# Fitting a minibinder to the helices of a phosphoglycolate phosphatase

How does a small protein hold on to a surface where greasy side chains alternate with amides and acids? Covering the greasy ones releases water, but any polar group buried along the way needs a new hydrogen-bond partner. That is the problem at this mostly helical site on a phosphoglycolate phosphatase from Alteromonadaceae.

The target: MFNFSNVRAIIFDLDDTLVKTSLDFVTLKAEIGCTKEDDILSYIARIDCPIERASANQIVLDHEIQDAHTSVWLPGALTFVNQARATGLPLAIVTRNCQLATQIKIANNNIPIDIVLTRDDAPAKPDPTGLLSIAKNWQIAPPDIAYIGDYIYDIQAAHNANMQAWLYKQESNEHLYDYGKNLRYIAAQQD

The starting 63-residue minibinder: MSRRRKFRLLRHKISLEDGEVRFRFVFESRGREYEVEVSFPVEADANSGEILKAFEAEARRAA

Every structure and effect here is a computed prediction, with no binding measurements behind it. A script chooses the changes, all in the binder, and each mutant is compared with its parent, the best design so far.

## F23Y

Binder F23, on the second strand, rests against target L61. What does adding a hydroxyl do?

Predicted affinity rises, and F23Y is carried forward. Tyrosine keeps the L61 contact, so the contacts alone do not explain the gain.

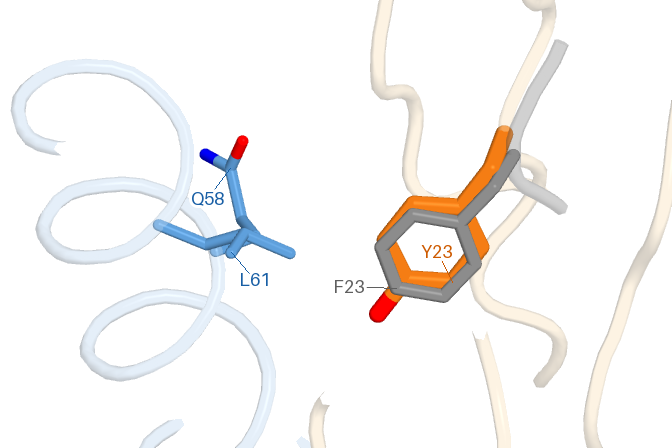
F23Y beside target Q58 and L61, with the old side chain in gray, the new in orange and target residues in blue. Dashes in these pictures mark polar contacts in a single prediction; the discussion ignores those that don't recur across predictions.

## G19D, V42L and L52Y

In the binder's loops, G19 has no lasting partner and V42 touches target A54. Its helical L52 meets target Q99 and Q103. How do larger residues fare?

They are expected to reduce affinity. L42 adds target I51, Y52 adds target L100 and D19 stays unengaged, but binder L16 loses target A54 and S55. The added bulk may unseat the first strand.

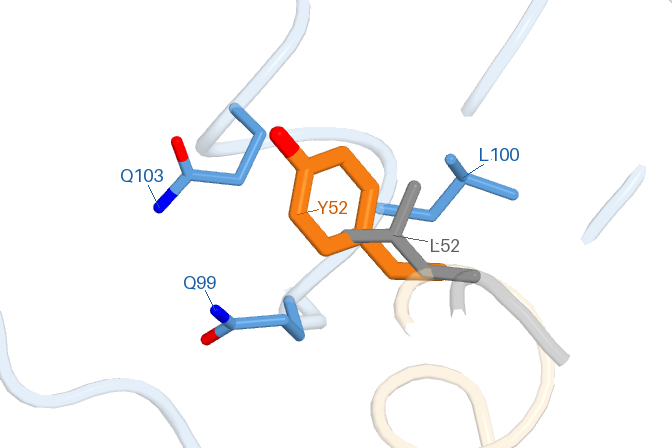
L52Y with target Q99, L100 and Q103.

## V42M, N47Y and L52Q

Binder V42 and L52 touch target A54 and Q99/Q103, while loop residue N47 lies against target D120. What happens when all three change?

Predicted affinity falls sharply, and no reliable binding mode emerges. A polar residue at 52 may weaken the packing, though any of the changes could be responsible.

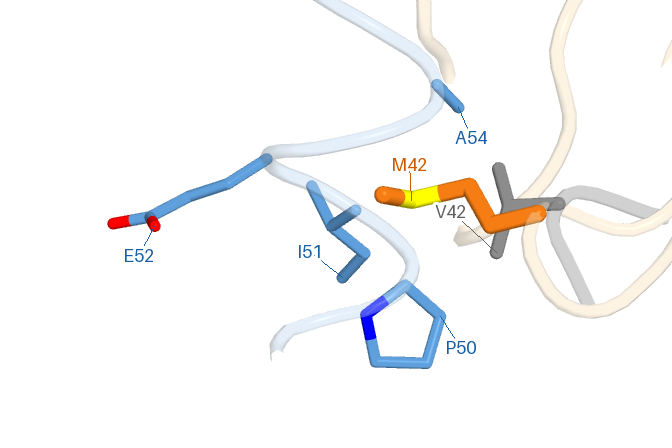
V42M, overlaid on the parent's pose, near target P50, I51, E52 and A54.

## V21I, F25L and R30E

On the binder's second strand, V21 grazes target A54 and F25 covers target L100. Loop residue R30 has no regular partner. What comes of reshaping the strand and reversing a charge?

Predicted affinity falls, and the mutant's placement is uncertain. Leucine may cover L100 less well than a ring, but that change is not tested alone.

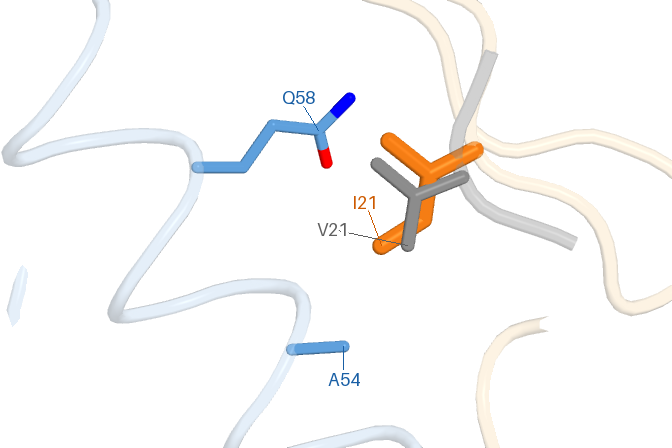
V21I near target A54 and Q58.

## V42N

Binder V42 offers a nonpolar surface to target A54. How does an amide compare?

It is expected to reduce affinity. N42 finds no steady partner and the binder shifts, gaining hydrogen bonds to target N108 and N110 while its I14 and L16 lose packing. Alanine's methyl group offers an amide nothing to bond with, which probably favors a hydrophobic neighbor.

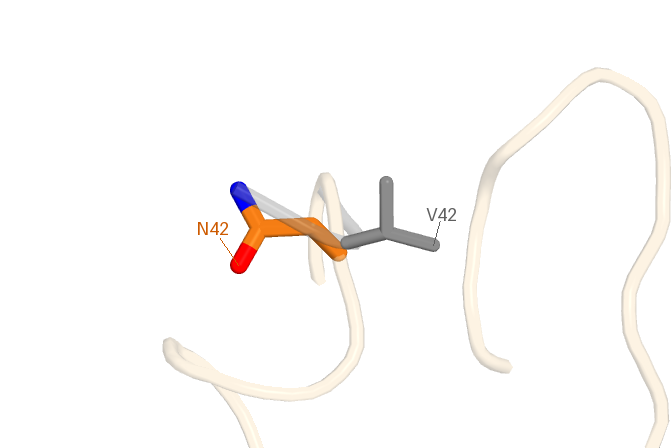
V42N, with the parent overlaid on the new pose and no target residue close enough to draw.

## Y23V, S48V and G49R

Binder Y23 touches target L61. In the binder's helix, S48 sits against target C98 and hydrogen-bonds to target D120 and the backbone of Q99 and L100, while the G49 backbone also bonds to D120. What do two valines and an arginine do here?

Predicted affinity drops steeply, leaving no trustworthy pose. Valine lacks serine's hydroxyl and arginine may crowd the helix, though the lost ring could matter too.

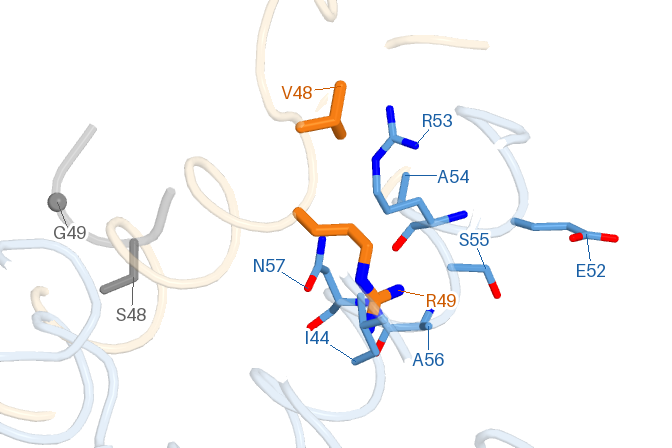
S48V and G49R, overlaid on the parent's pose, near target I44 and E52 through N57.

## L10Q, S48H and L52V

Binder L10, on the first strand, only brushes target H69. S48 bonds into the target's Q99/L100/D120 cluster, with L52 packed alongside. How does this combination fare?

It is expected to reduce affinity greatly, and the model cannot place it reliably. Histidine may be too large for serine's niche, and valine has less reach than leucine.

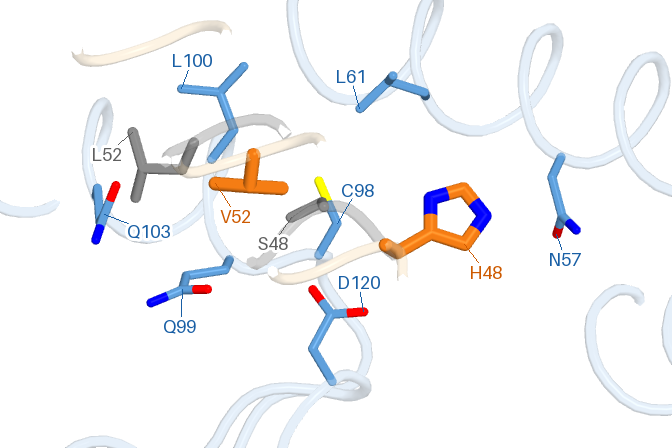
S48H and L52V among target N57, L61, C98, Q99, L100, Q103 and D120.

## L16P, D45N and L52K

Binder L16 touches target A54 and S55, loop residue D45 forms a salt bridge with target R53, and L52 meets target Q99 and Q103. What follows from replacing them together?

Predicted affinity falls a long way, with no dependable pose. Each change is a plausible cause: proline disrupts strand hydrogen bonding, asparagine removes the salt bridge's negative charge, and lysine brings charge into a packed spot.

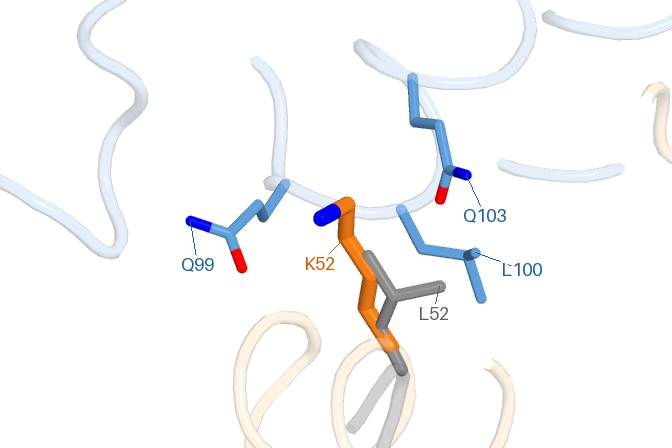
L52K beside target Q99, L100 and Q103.

## L52N

Binder L52 lies against two target glutamines, Q99 and Q103. How does an amide do among amides?

Predicted affinity falls, even though N52 hydrogen-bonds to Q103 and touches target Q99 and L100. The bond probably does not repay the cost of stripping water from the amide and giving up leucine's nonpolar surface.

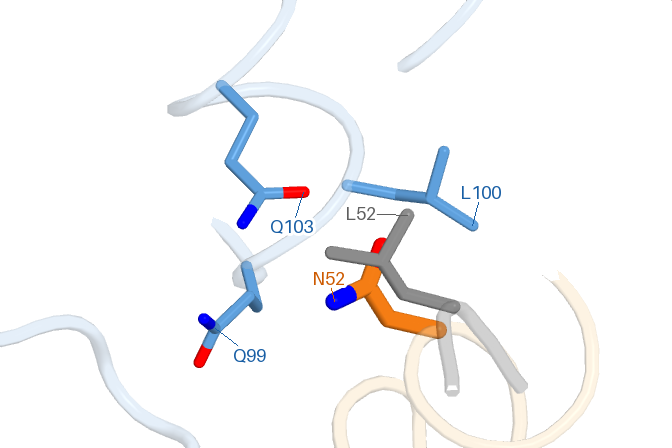
L52N with target Q99, L100 and Q103.

## V42L, A46P and N47S

In one binder loop, V42 touches target A54, A46 has no steady partner, and N47 lies against target D120. What does remodelling this loop do?

It is expected to enhance affinity, and all three changes join the parent. L42 reaches target A54 and S55, P46 packs against target Q58 and bonds to it through the backbone, and S47 only skims D120. Proline may stiffen the loop in a useful shape, but the credit cannot be divided.

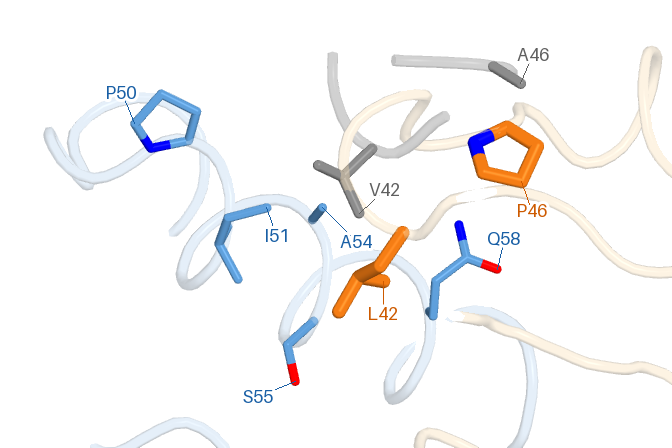
V42L and A46P near target P50, I51, A54, S55 and Q58.

## F25N, E43D and S48N

Binder F25 covers target L100, loop residue E43 grazes target I51, and S48 keeps its bonds to target Q99, L100 and D120. What do two amides and a shorter acid bring?

A large fall in predicted affinity follows, with no credible pose. Asparagine is likely a poor cover for L100 and, although polar, may not reproduce serine's bonding geometry.

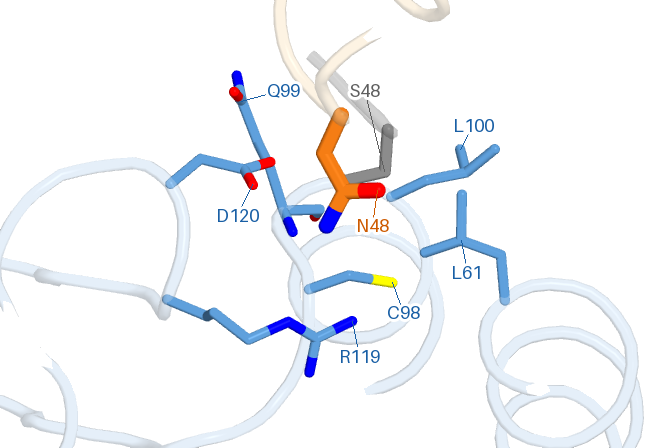
S48N, overlaid on the parent's pose, among target L61, C98, Q99, L100, R119 and D120.

## L52Y

In the current parent, binder L52 touches target Q99 and L100. What does tyrosine do on its own?

Predicted affinity falls sharply. Y52 adds target Q103, but binder L10 loses its backbone bond to target H69, and binder I14 and L16 leave target Q58. Despite new contacts elsewhere, the ring seems to disturb the seating of the strands.

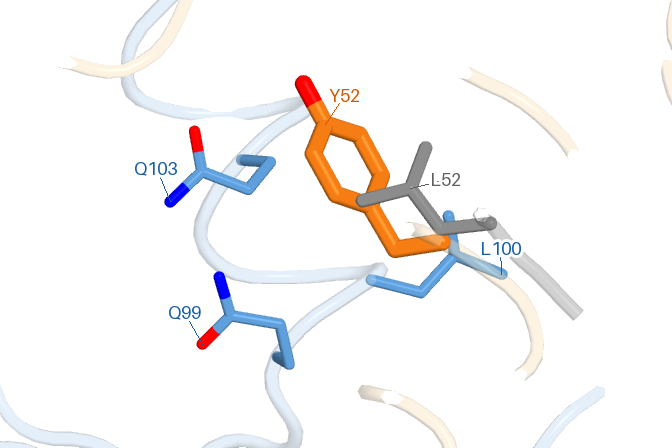
L52Y against target Q99, L100 and Q103.

## R8Q, H12V and P46L

On the binder's first strand, R8 hydrogen-bonds to target N108, while H12 bonds to target D62 and touches I65 and Q66. Binder P46 engages target Q58. How does this set compare?

It is expected to reduce affinity substantially. Q8 just grazes target A107, V12 keeps only I65, and L46 has no lasting contact. Neighboring binder D45 also loses its bond to Q58, suggesting that the loop has loosened.

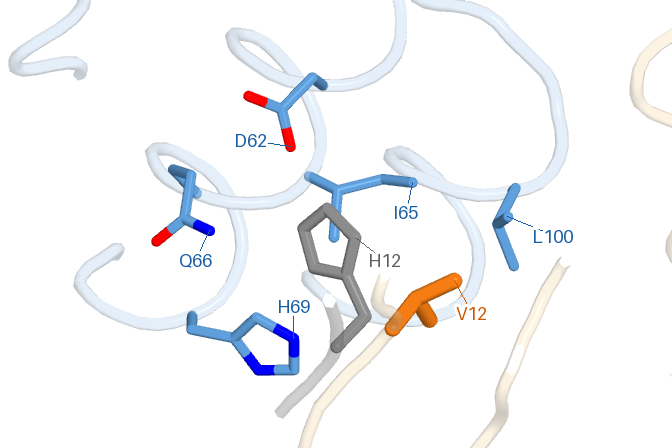
H12V among target D62, I65, Q66, H69 and L100.

## L9Y, H12V and L16V

Along the first strand, binder L9 touches target I104, H12 engages target D62, I65 and Q66, and L16 meets target Q58. What does redistributing their bulk do?

Predicted affinity rises, and this mutant becomes the parent. Y9 spreads across target Q103, I104 and A107, with a backbone bond to N108. V12 touches target I65 and bonds through its backbone to H69, while V16 disengages. The ring's wider coverage may help, though no change is isolated. Valine at 12 is evidently tolerated in this company.

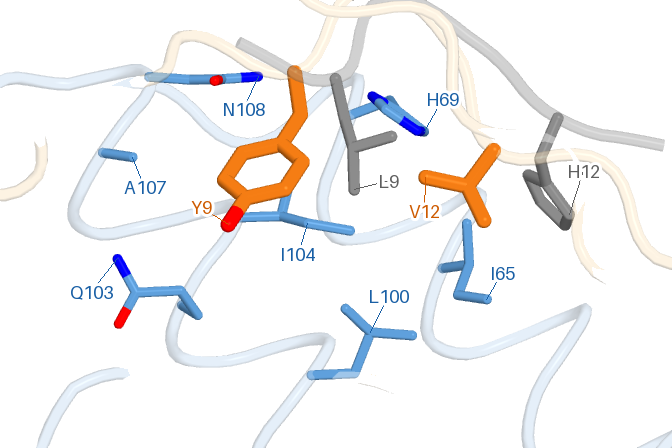
L9Y and H12V with target I65, H69, L100, Q103, I104, A107 and N108.

## V21A, G49A and I51N

Binder V21 packs against target Q58. In the binder's helix, G49 skims target Q99 and D120, and I51 skims target L61 and L100. How much do these positions matter?

Predicted affinity plunges, and no pose is convincing. The light contacts explain little, but V21 and I51 may also support the binder's own fold.

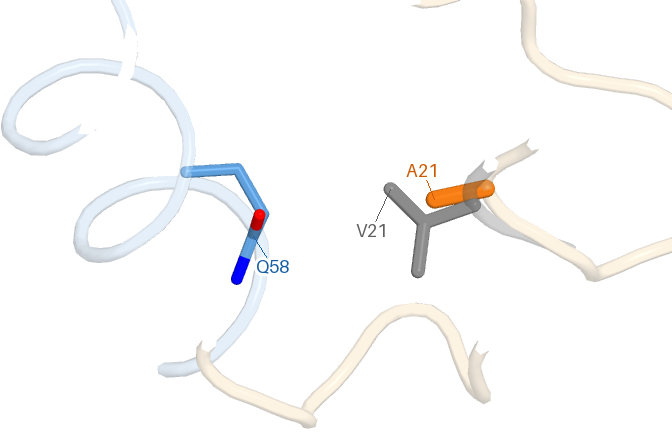
V21A, overlaid on the parent's pose, beside target Q58.

## D45N

Binder D45 now touches target A54 and hydrogen-bonds to target N57. What happens when its acid becomes an amide?

This change alone is expected to reduce affinity greatly, and the pose becomes unreliable. The carboxylate may be a better acceptor for N57, or its charge may steady the loop or attract target R53, its earlier partner.

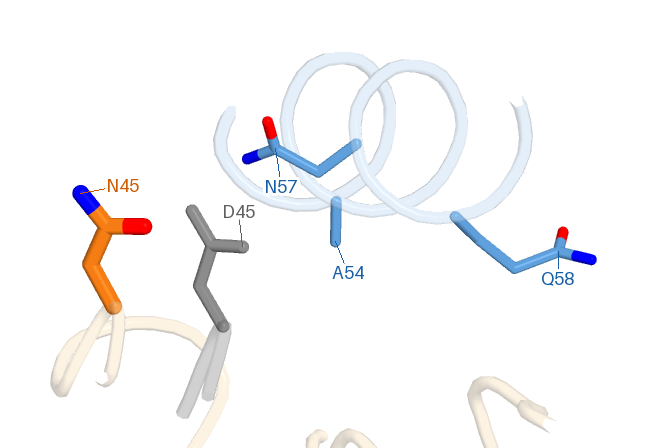
D45N near target A54, N57 and Q58.

## What this target wants

The best design overall carries L9Y, H12V, L16V, F23Y, V42L, A46P and N47S. Its modelled interface is confident, and its predicted affinity is far above that of the start.

The final sequence: MSRRRKFRYLRVKISVEDGEVRYRFVFESRGREYEVEVSFPLEADPSSGEILKAFEAEARRAA

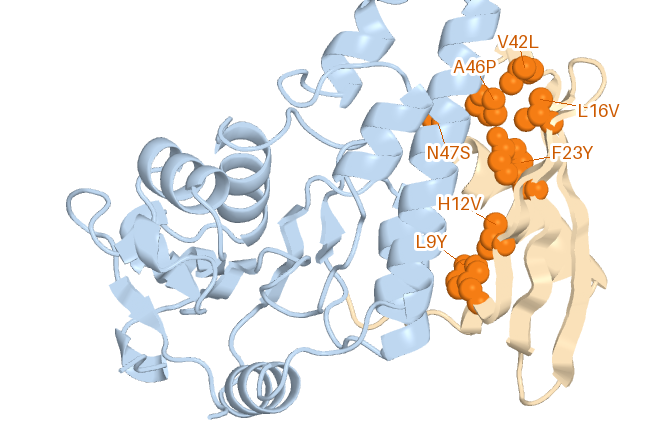
The final complex, with the target pale blue, the binder pale orange and changed side chains as orange spheres.

The predictions favor strands that cover the target's helices with aromatic and branched side chains. Binder Y9 lies across target Q103, I104 and A107, binder V12 and I14 cover target I65 and L61, and binder F25 covers target L100. Tyrosine is preferred to phenylalanine at binder position 23, where it ends up hydrogen-bonded to target Q58, alongside binder V21.

In the loop, they favor a hydrophobic residue at 42 against target A54, aspartate at 45 by target N57, and the P46/S47 pair that arrives with L42. In the helix, they favor a small serine at 48, bonded to target D120 and the Q99/L100 backbone, with G49 next door and leucine at 52.

The clearest things to avoid are asparagine at binder positions 42, 45 or 52 and tyrosine at 52, each of which lowers predicted affinity on its own. Replacing S48 or F25 also looks risky, though that evidence comes only from combined changes.